The target is a SpoIIAA-like protein from Sphingomonadaceae, possibly a single domain of it. Its binding site is a largely nonpolar patch of helices and loops, and the binder is a 118-residue nanobody.

Target sequence: MYTARFHHDHQLLDIAWHRLFTPAEVAAYTHDITARFLAEKFRPGYRLLIDMAGCGGPQPQETLAAFRDNMRLFPKASRIAIVATGAVQRRQVTRVMTQPYLRLFDHAAAARAWLTGAAD

Starting nanobody: EVQLVESGGRLVRTGGSLRLSCAASGSTSRIFIGGWFRQAPGKEREVVALILYDSDSAWHADFVKGRFTISRDNAKNTVYLQMNSLKPEDTAVYYCAALLRSDHGWYWGQGTQVTVSS

Predicted complex (target, then binder):
Amino acid sequence: MYTARFHHDHQLLDIAWHRLFTPAEVAAYTHDITARFLAEKFRPGYRLLIDMAGCGGPQPQETLAAFRDNMRLFPKASRIAIVATGAVQRRQVTRVMTQPYLRLFDHAAAARAWLTGAAD
Amino acid sequence: EVQLVESGGRLVRTGGSLRLSCAASGSTSRIFIGGWFRQAPGKEREVVALILYDSDSAWHADFVKGRFTISRDNAKNTVYLQMNSLKPEDTAVYYCAALLRSDHGWYWGQGTQVTVSS
């Protein structure tokens, strides 16, 4: 469903989604990620990558809405990079997620460079 | 099912201290994350602090770092928020919350008003 890695040397939470989620699966994902965030003792100002390129298509609208609602209650990242390759997927993300510290990328390498760079 | 009841919110002066309490009842053994959130008028609800029940590992939002401390008393099924060096910007309704194993969402208390006067 997803993989998540916690990189302490850059305070990077690196998440890749591997298929489409149901709203119930978004809730289970949120529980897991929140518990691991606390256990790993991540700090304010961490960087977040969510790579959606491997999902095989756009997430259902109700799933993105559930993810947005859960993100509002999650500890805030200082930068968020979303990797989304299809035009439909990118448009869905920009409509749902409007944080000024969020950027969209075509490829994970560019996203990681931006997340770990010193530049604004 | 869990019931959460906050207490301790009141009017305090700038620089003052306050401790909020959140008493839990019901299926309390299922709680694995506790938290405090706040909502000021015209703003969205925001996370203030979280605590993992298994280890007491805590996280605090940057805007309260060094001033607020989340803690818990397992014997009393109670989560606390110690609030020091209060500022007018801390004025809000404070909500305690719990995340239960195998549940799909947060359980919320009714909220307690904290007002910080200049």

The site includes a helical face bearing Ala27, His31, Thr34, Ala35, Phe37, Leu38 and Ala39, along with helical Arg72 and Leu73 and loop residues Pro44 and Pro75. Numbering is sequential along each chain and follows no antibody scheme.

All structures and changes in binding here come from computation, not experiment. Every mutation is in the nanobody, and each mutant is compared with its parent, the best design so far.

## Mutant 1

Q: Briefly, what does Trp106Val do to binding?

A: It is predicted to impair it severely. Trp106 in CDR3 only grazes the target's Leu73, yet with valine no reliable binding pose emerges. That slight contact hardly explains the loss, though the large ring may support the loop.

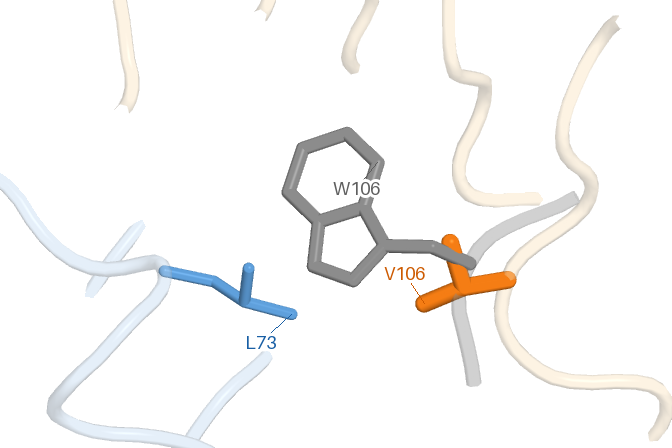
Trp106Val is overlaid on the parent's pose near target Leu73, with the old side chain gray, the new one orange and the target blue. Only one of the repeated predictions is pictured each time, with dashes for its possible hydrogen bonds; the text follows the consensus of the predictions, so the two can differ.

## Mutant 2

Q: Is the Phe32Glu mutant a stronger or weaker binder than the parent?

A: Much weaker, by prediction. Phe32 in CDR1 rests against the target's His31 and Ala35, while the mutant cannot be placed with confidence. Glutamate probably sacrifices that packing and brings a charge that is costly to bury.

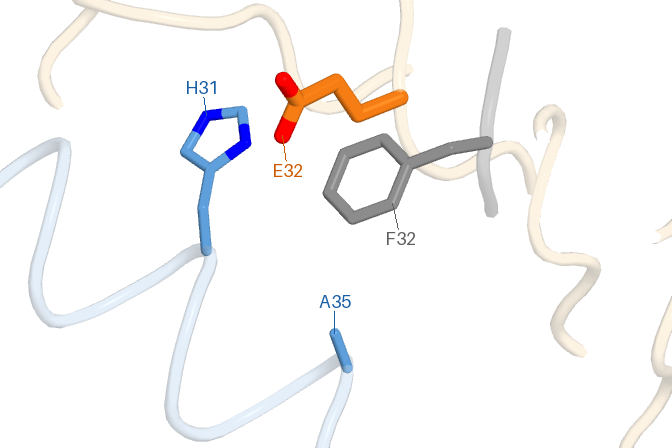
Phe32Glu is shown with target His31 and Ala35.

## Mutant 3

Q: Would you say Ile33Val pushes affinity up or down?

A: Predicted affinity goes far down. Ile33 in CDR1 meets the target's Thr34, Ala35 and Leu38, and the valine mutant has no dependable pose. Valine is just one carbon smaller, so this parent may have little packing to spare.

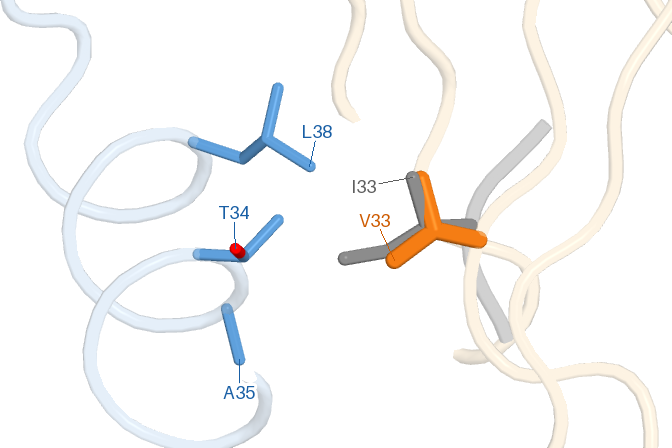
Ile33Val is shown with target Thr34, Ala35 and Leu38.

## Mutant 4

Q: Would skipping Ile51Ser + Leu52Ile mean missing a better binder?

A: No, computed binding declines sharply. In CDR2, Leu52 covers the target's Ala35, Leu38 and Ala39, while Ile51 only brushes Leu38. The mutant has no convincing fit, which could reflect altered branching at 52, lost nonpolar bulk at 51, or both.

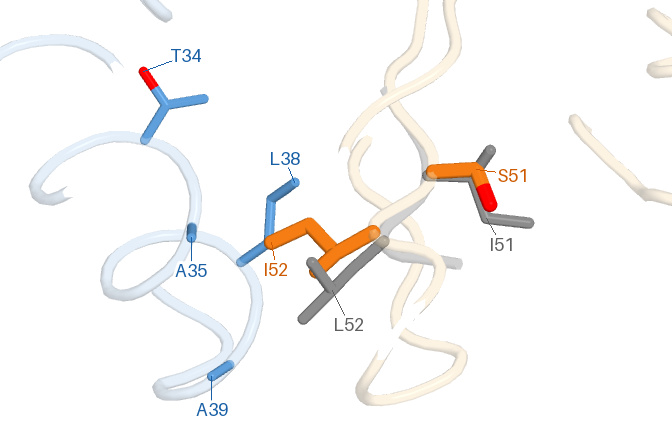
Ile51Ser + Leu52Ile is overlaid on the parent's pose near target Thr34, Ala35, Leu38 and Ala39.

## Mutant 5

Q: What is the effect of Leu99Tyr on binding?

A: Strongly negative, as modelled. Leu99 in CDR3 leans on the target's His31, and tyrosine leaves the complex uncertain. Its long, rigid ring may not fit where leucine does.

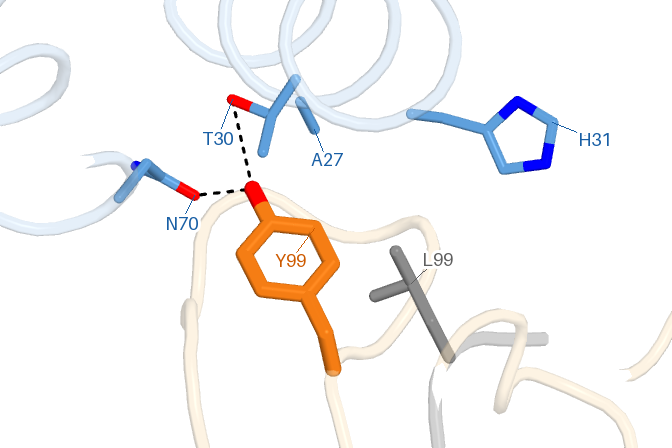
Leu99Tyr is shown with target Ala27, Thr30, His31 and Asn70.

## Mutant 6

Q: In short, how does Leu50Val + Ser57Tyr affect binding?

A: It greatly impairs predicted binding. In CDR2, Leu50 lies against the target's Leu38 and Pro75, and Ser57 hydrogen-bonds to the Leu38 backbone. No trustworthy pose remains. Valine may fall short, or tyrosine may be too long to keep the bond, but the two effects cannot be separated.

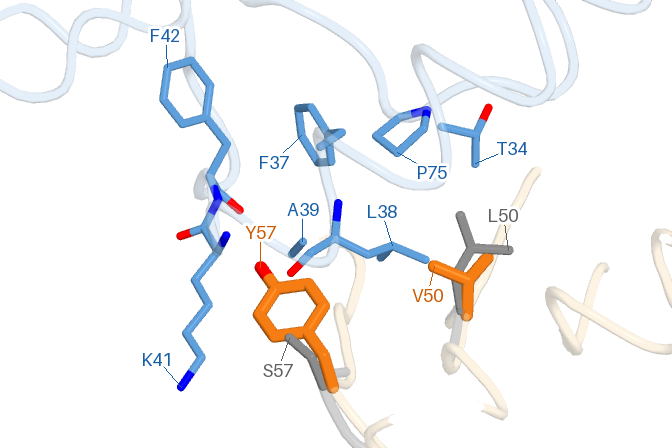
Leu50Val + Ser57Tyr is overlaid on the parent's pose near target residues including Leu38, Lys41 and Pro75.

## Mutant 7

Q: Does Phe32Ser + Leu52Val bind more strongly or more weakly than the parent?

A: Far more weakly, the prediction says. Between them, the nanobody's Phe32 and Leu52 cover the target's His31, Ala35, Leu38 and Ala39. Shrinking both plausibly strips nonpolar contact from that helix, and the mutant finds no clear placement.

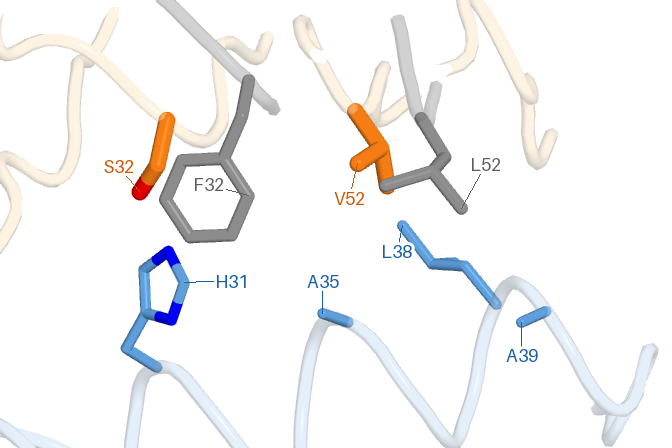
Phe32Ser + Leu52Val is shown with target His31, Ala35, Leu38 and Ala39.

## Mutant 8

Q: In your view, does Ile51Met move affinity up or down?

A: Steeply down, as computed. The nanobody's Ile51 scarcely reaches the target's Leu38, so contacts do not explain why methionine leaves no reliable pose. The branched isoleucine may help hold CDR2 in shape.

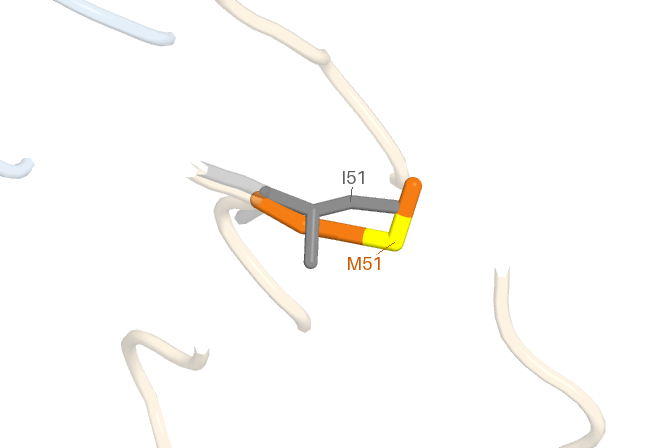
Ile51Met is overlaid on the parent's pose, with no target residue close enough to draw.

## Mutant 9

Q: If His104Gly + Gly105Asn were left out, would a better binder be missed?

A: No, binding is expected to decline. In CDR3, His104 sits on the target's Ala27 and Gly105 skims His31, whereas the mutant's placement is uncertain. Moving the glycine changes where the backbone bends easily, which may reshape the loop.

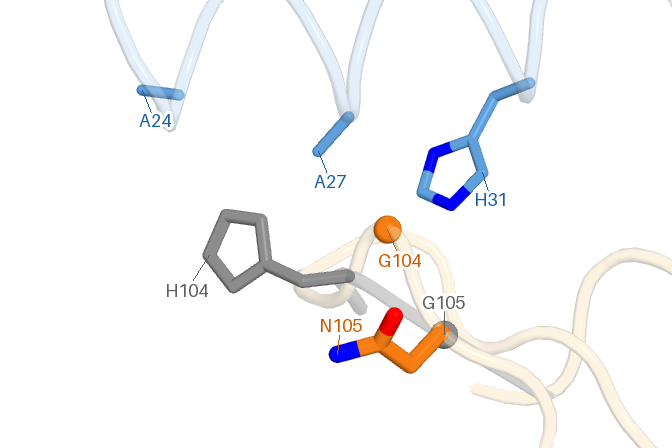
His104Gly + Gly105Asn is shown with target Ala24, Ala27 and His31.

## Mutant 10

Q: How would you sum up the effect of Ser57Val + Leu99Ile?

A: Very negative for predicted binding. Valine lacks the hydroxyl that the nanobody's Ser57 can offer the target's Leu38 backbone, and isoleucine reshapes the side chain meeting target His31. Either change could account for the lack of a dependable pose.

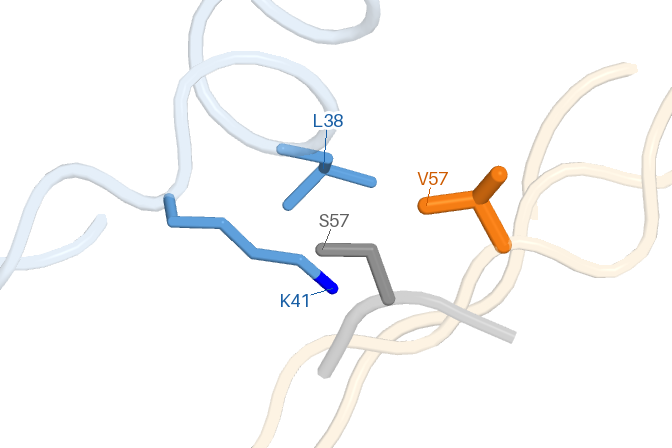
Ser57Val is shown with target Leu38 and Lys41.

## Mutant 11

Q: Briefly, what happens to binding with Ile33Gln?

A: Modelled binding is badly impaired. A polar amide replaces the hydrocarbon lying against the target's Thr34, Ala35 and Leu38, and no convincing complex results. This mostly nonpolar patch probably offers the amide too few hydrogen bonds.

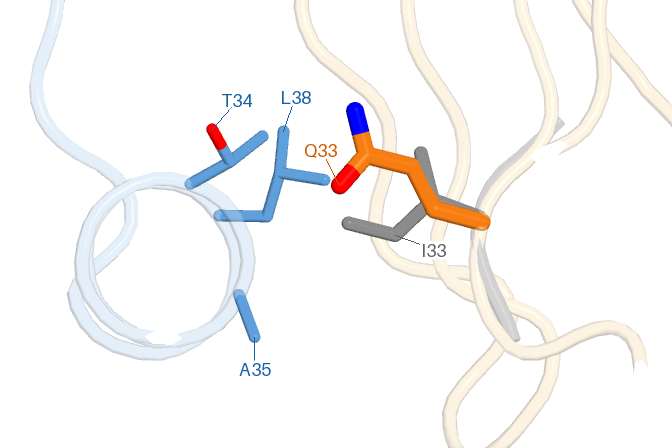
Ile33Gln is overlaid on the parent's pose near target Thr34, Ala35 and Leu38.

## Mutant 12

Q: Is Ser102Gly a stronger or weaker binder than the parent?

A: Stronger, by prediction, and it becomes the new parent. Neither residue at this CDR3 position keeps steady contact with the target, so contacts do not explain the gain. Glycine may allow a more favorable turn in the loop.

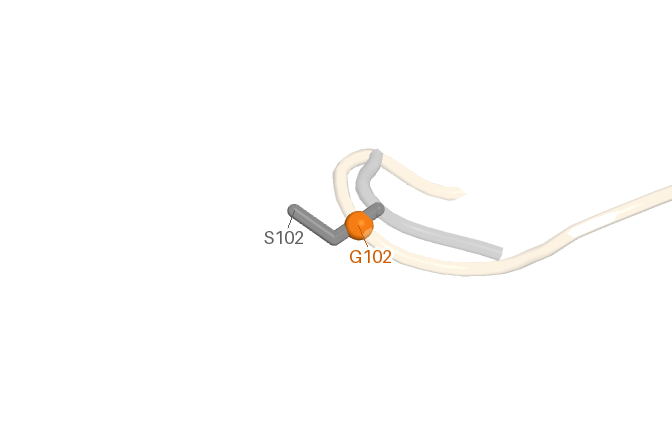
Ser102Gly is shown with no target residue close enough to draw.

## Mutant 13

Q: With Gly102 in the parent, would you expect Ile33Val to push affinity up or down?

A: Predicted affinity goes up, and Val33 is carried forward. Valine keeps the packing against the target's Thr34 and Leu38 but gives up Ala35, which does not itself explain a gain. Only Ser102Gly separates this from mutant 3, so the effect of valine apparently depends on CDR3.

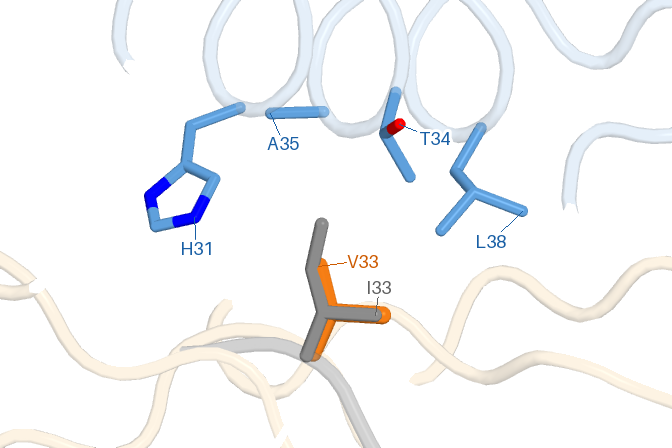
Ile33Val is shown with target His31, Thr34, Ala35 and Leu38.

## Mutant 14

Q: Would passing over Phe32Glu in this parent mean missing a better binder?

A: No, computed binding again falls sharply. The ring that meets the target's His31 and Ala35 is gone, and no reliable pose is found. Glutamate seems ill suited here in either background.

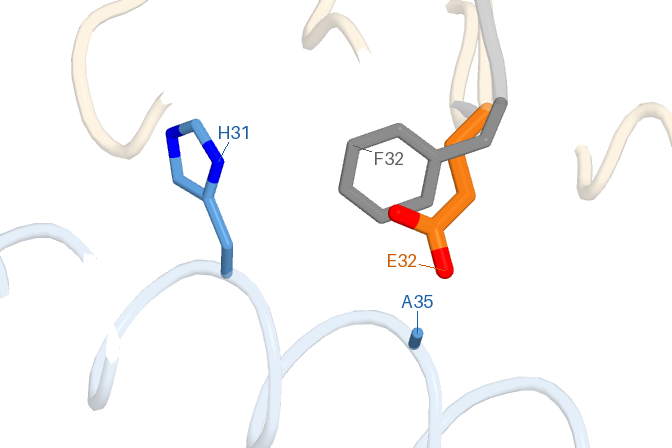
Phe32Glu is overlaid on the parent's pose near target His31 and Ala35.

## Mutant 15

Q: What effect does Phe32Trp have on binding?

A: A strongly negative one, as predicted. Tryptophan is aromatic too, yet the mutant has no clear placement. Its double ring may be too large for phenylalanine's spot against the target's His31 and Ala35, suggesting that size matters alongside chemistry.

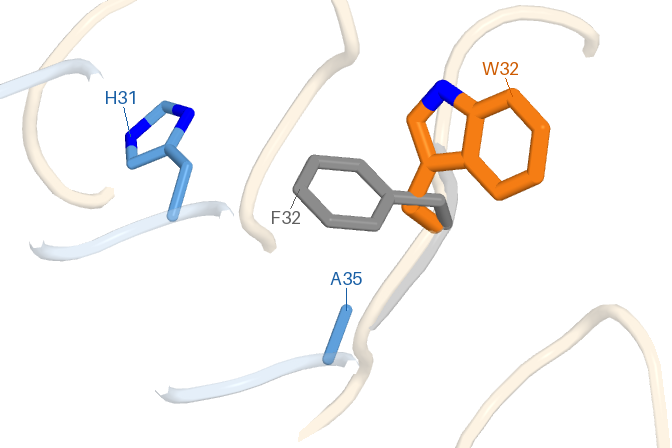
Phe32Trp is overlaid on the parent's pose near target His31 and Ala35.

## Mutant 16

Q: In short, what does Asp103Gln + His104Pro do to binding?

A: It improves predicted binding, and both mutations join the parent. Gln103 keeps the backbone hydrogen bond to the target's His31. Pro104 only brushes target Ala27 and His31, where histidine rested on Ala27, and framework Glu44 loses its packing against target Arg72. With no clear gain in contact, the benefit may come from proline stiffening CDR3 or from removing aspartate's charge, but neither is tested alone.

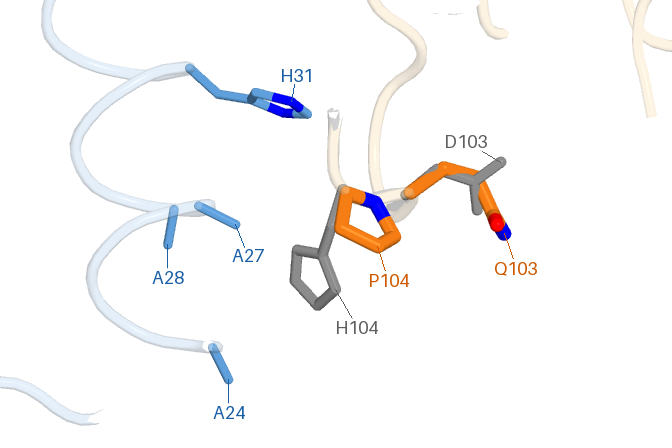
Asp103Gln + His104Pro is shown with target Ala24, Ala27, Ala28 and His31.

## Mutant 17

Q: Do you think Gly105Tyr sends affinity up or down?

A: Down, as modelled. The nanobody's Gly105 lightly touches the target's His31, while tyrosine makes no lasting contact. Nanobody Trp106 gains packing against target Leu73, but this apparently fails to offset the loss of a flexible glycine.

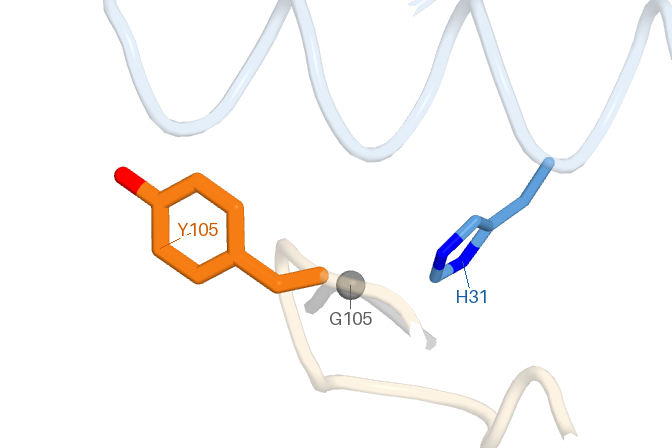
Gly105Tyr is shown with target His31.

## Mutant 18

Q: Does Gly105Pro make a stronger or weaker binder than the parent?

A: A far weaker one, by prediction. The parent's glycine passes close to the target's His31, and with proline no trustworthy pose remains. Proline restricts the backbone, so this fits the idea that position 105 needs glycine's freedom.

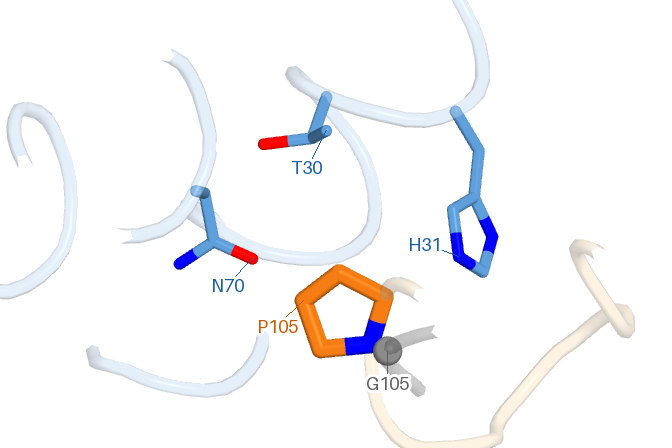
Gly105Pro is shown with target Thr30, His31 and Asn70.

## Mutant 19

Q: Would omitting Val33Tyr + Ser57Pro mean missing a better binder?

A: No, predicted binding declines steeply. Tyrosine may crowd the target's Thr34 and Leu38, where valine fits, while proline cannot donate a hydrogen bond to the Leu38 backbone as serine can. Either could explain the mutant's uncertain placement.

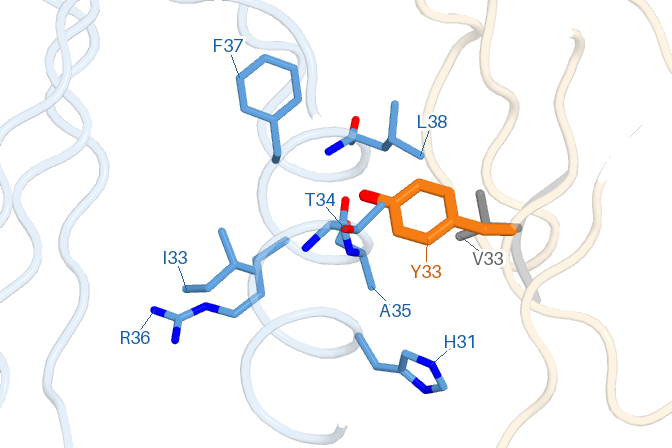
Val33Tyr is overlaid on the parent's pose near target residues including His31, Thr34, Ala35 and Leu38.

## The resulting design

The best design is mutant 16, which carries Ile33Val + Ser102Gly + Asp103Gln + His104Pro. It is predicted to bind far better than the start, with a confidently modelled interface.

Final nanobody: EVQLVESGGRLVRTGGSLRLSCAASGSTSRIFVGGWFRQAPGKEREVVALILYDSDSAWHADFVKGRFTISRDNAKNTVYLQMNSLKPEDTAVYYCAALLRGQPGWYWGQGTQVTVSS

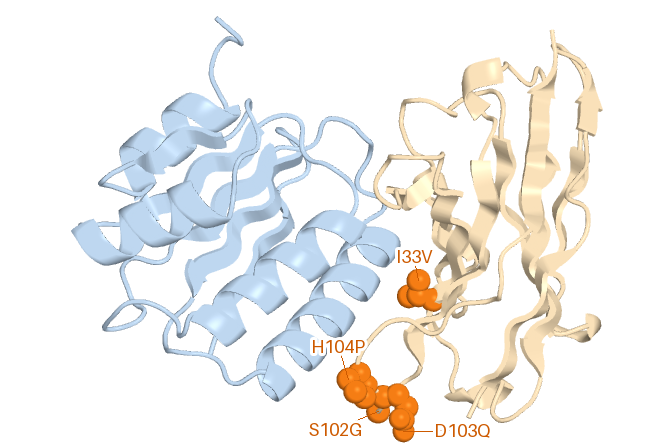
The final complex shows the target in pale blue and the nanobody in pale orange, with side chains that differ from the start as orange spheres.

## What this target wants

The predictions favor closely fitted nonpolar side chains along the target helix from His31 to Ala39, supplied by the nanobody's Phe32, Val33, Leu50, Leu52 and Leu99. Alongside, nanobody Trp59 covers target Phe37, Arg43, Pro44 and Pro75, while framework Phe37 and Trp108 meet target Leu73. Polar links join nanobody Ser57 to the target's Leu38 backbone, the nanobody's Gln103 backbone to target His31, and nanobody Glu44 to target Arg72 through a salt bridge.

In CDR3, they favor glycine at 102 and 105, the Gln103 and Pro104 pair, and Trp106, perhaps for loop shape. Valine at 33 is favored only once Gly102 is present. They disfavor glutamate or tryptophan at 32, glutamine at 33 and tyrosine at 99, and they warn against treating Ile51, Gly105 or Trp106 as free to change just because they make little contact.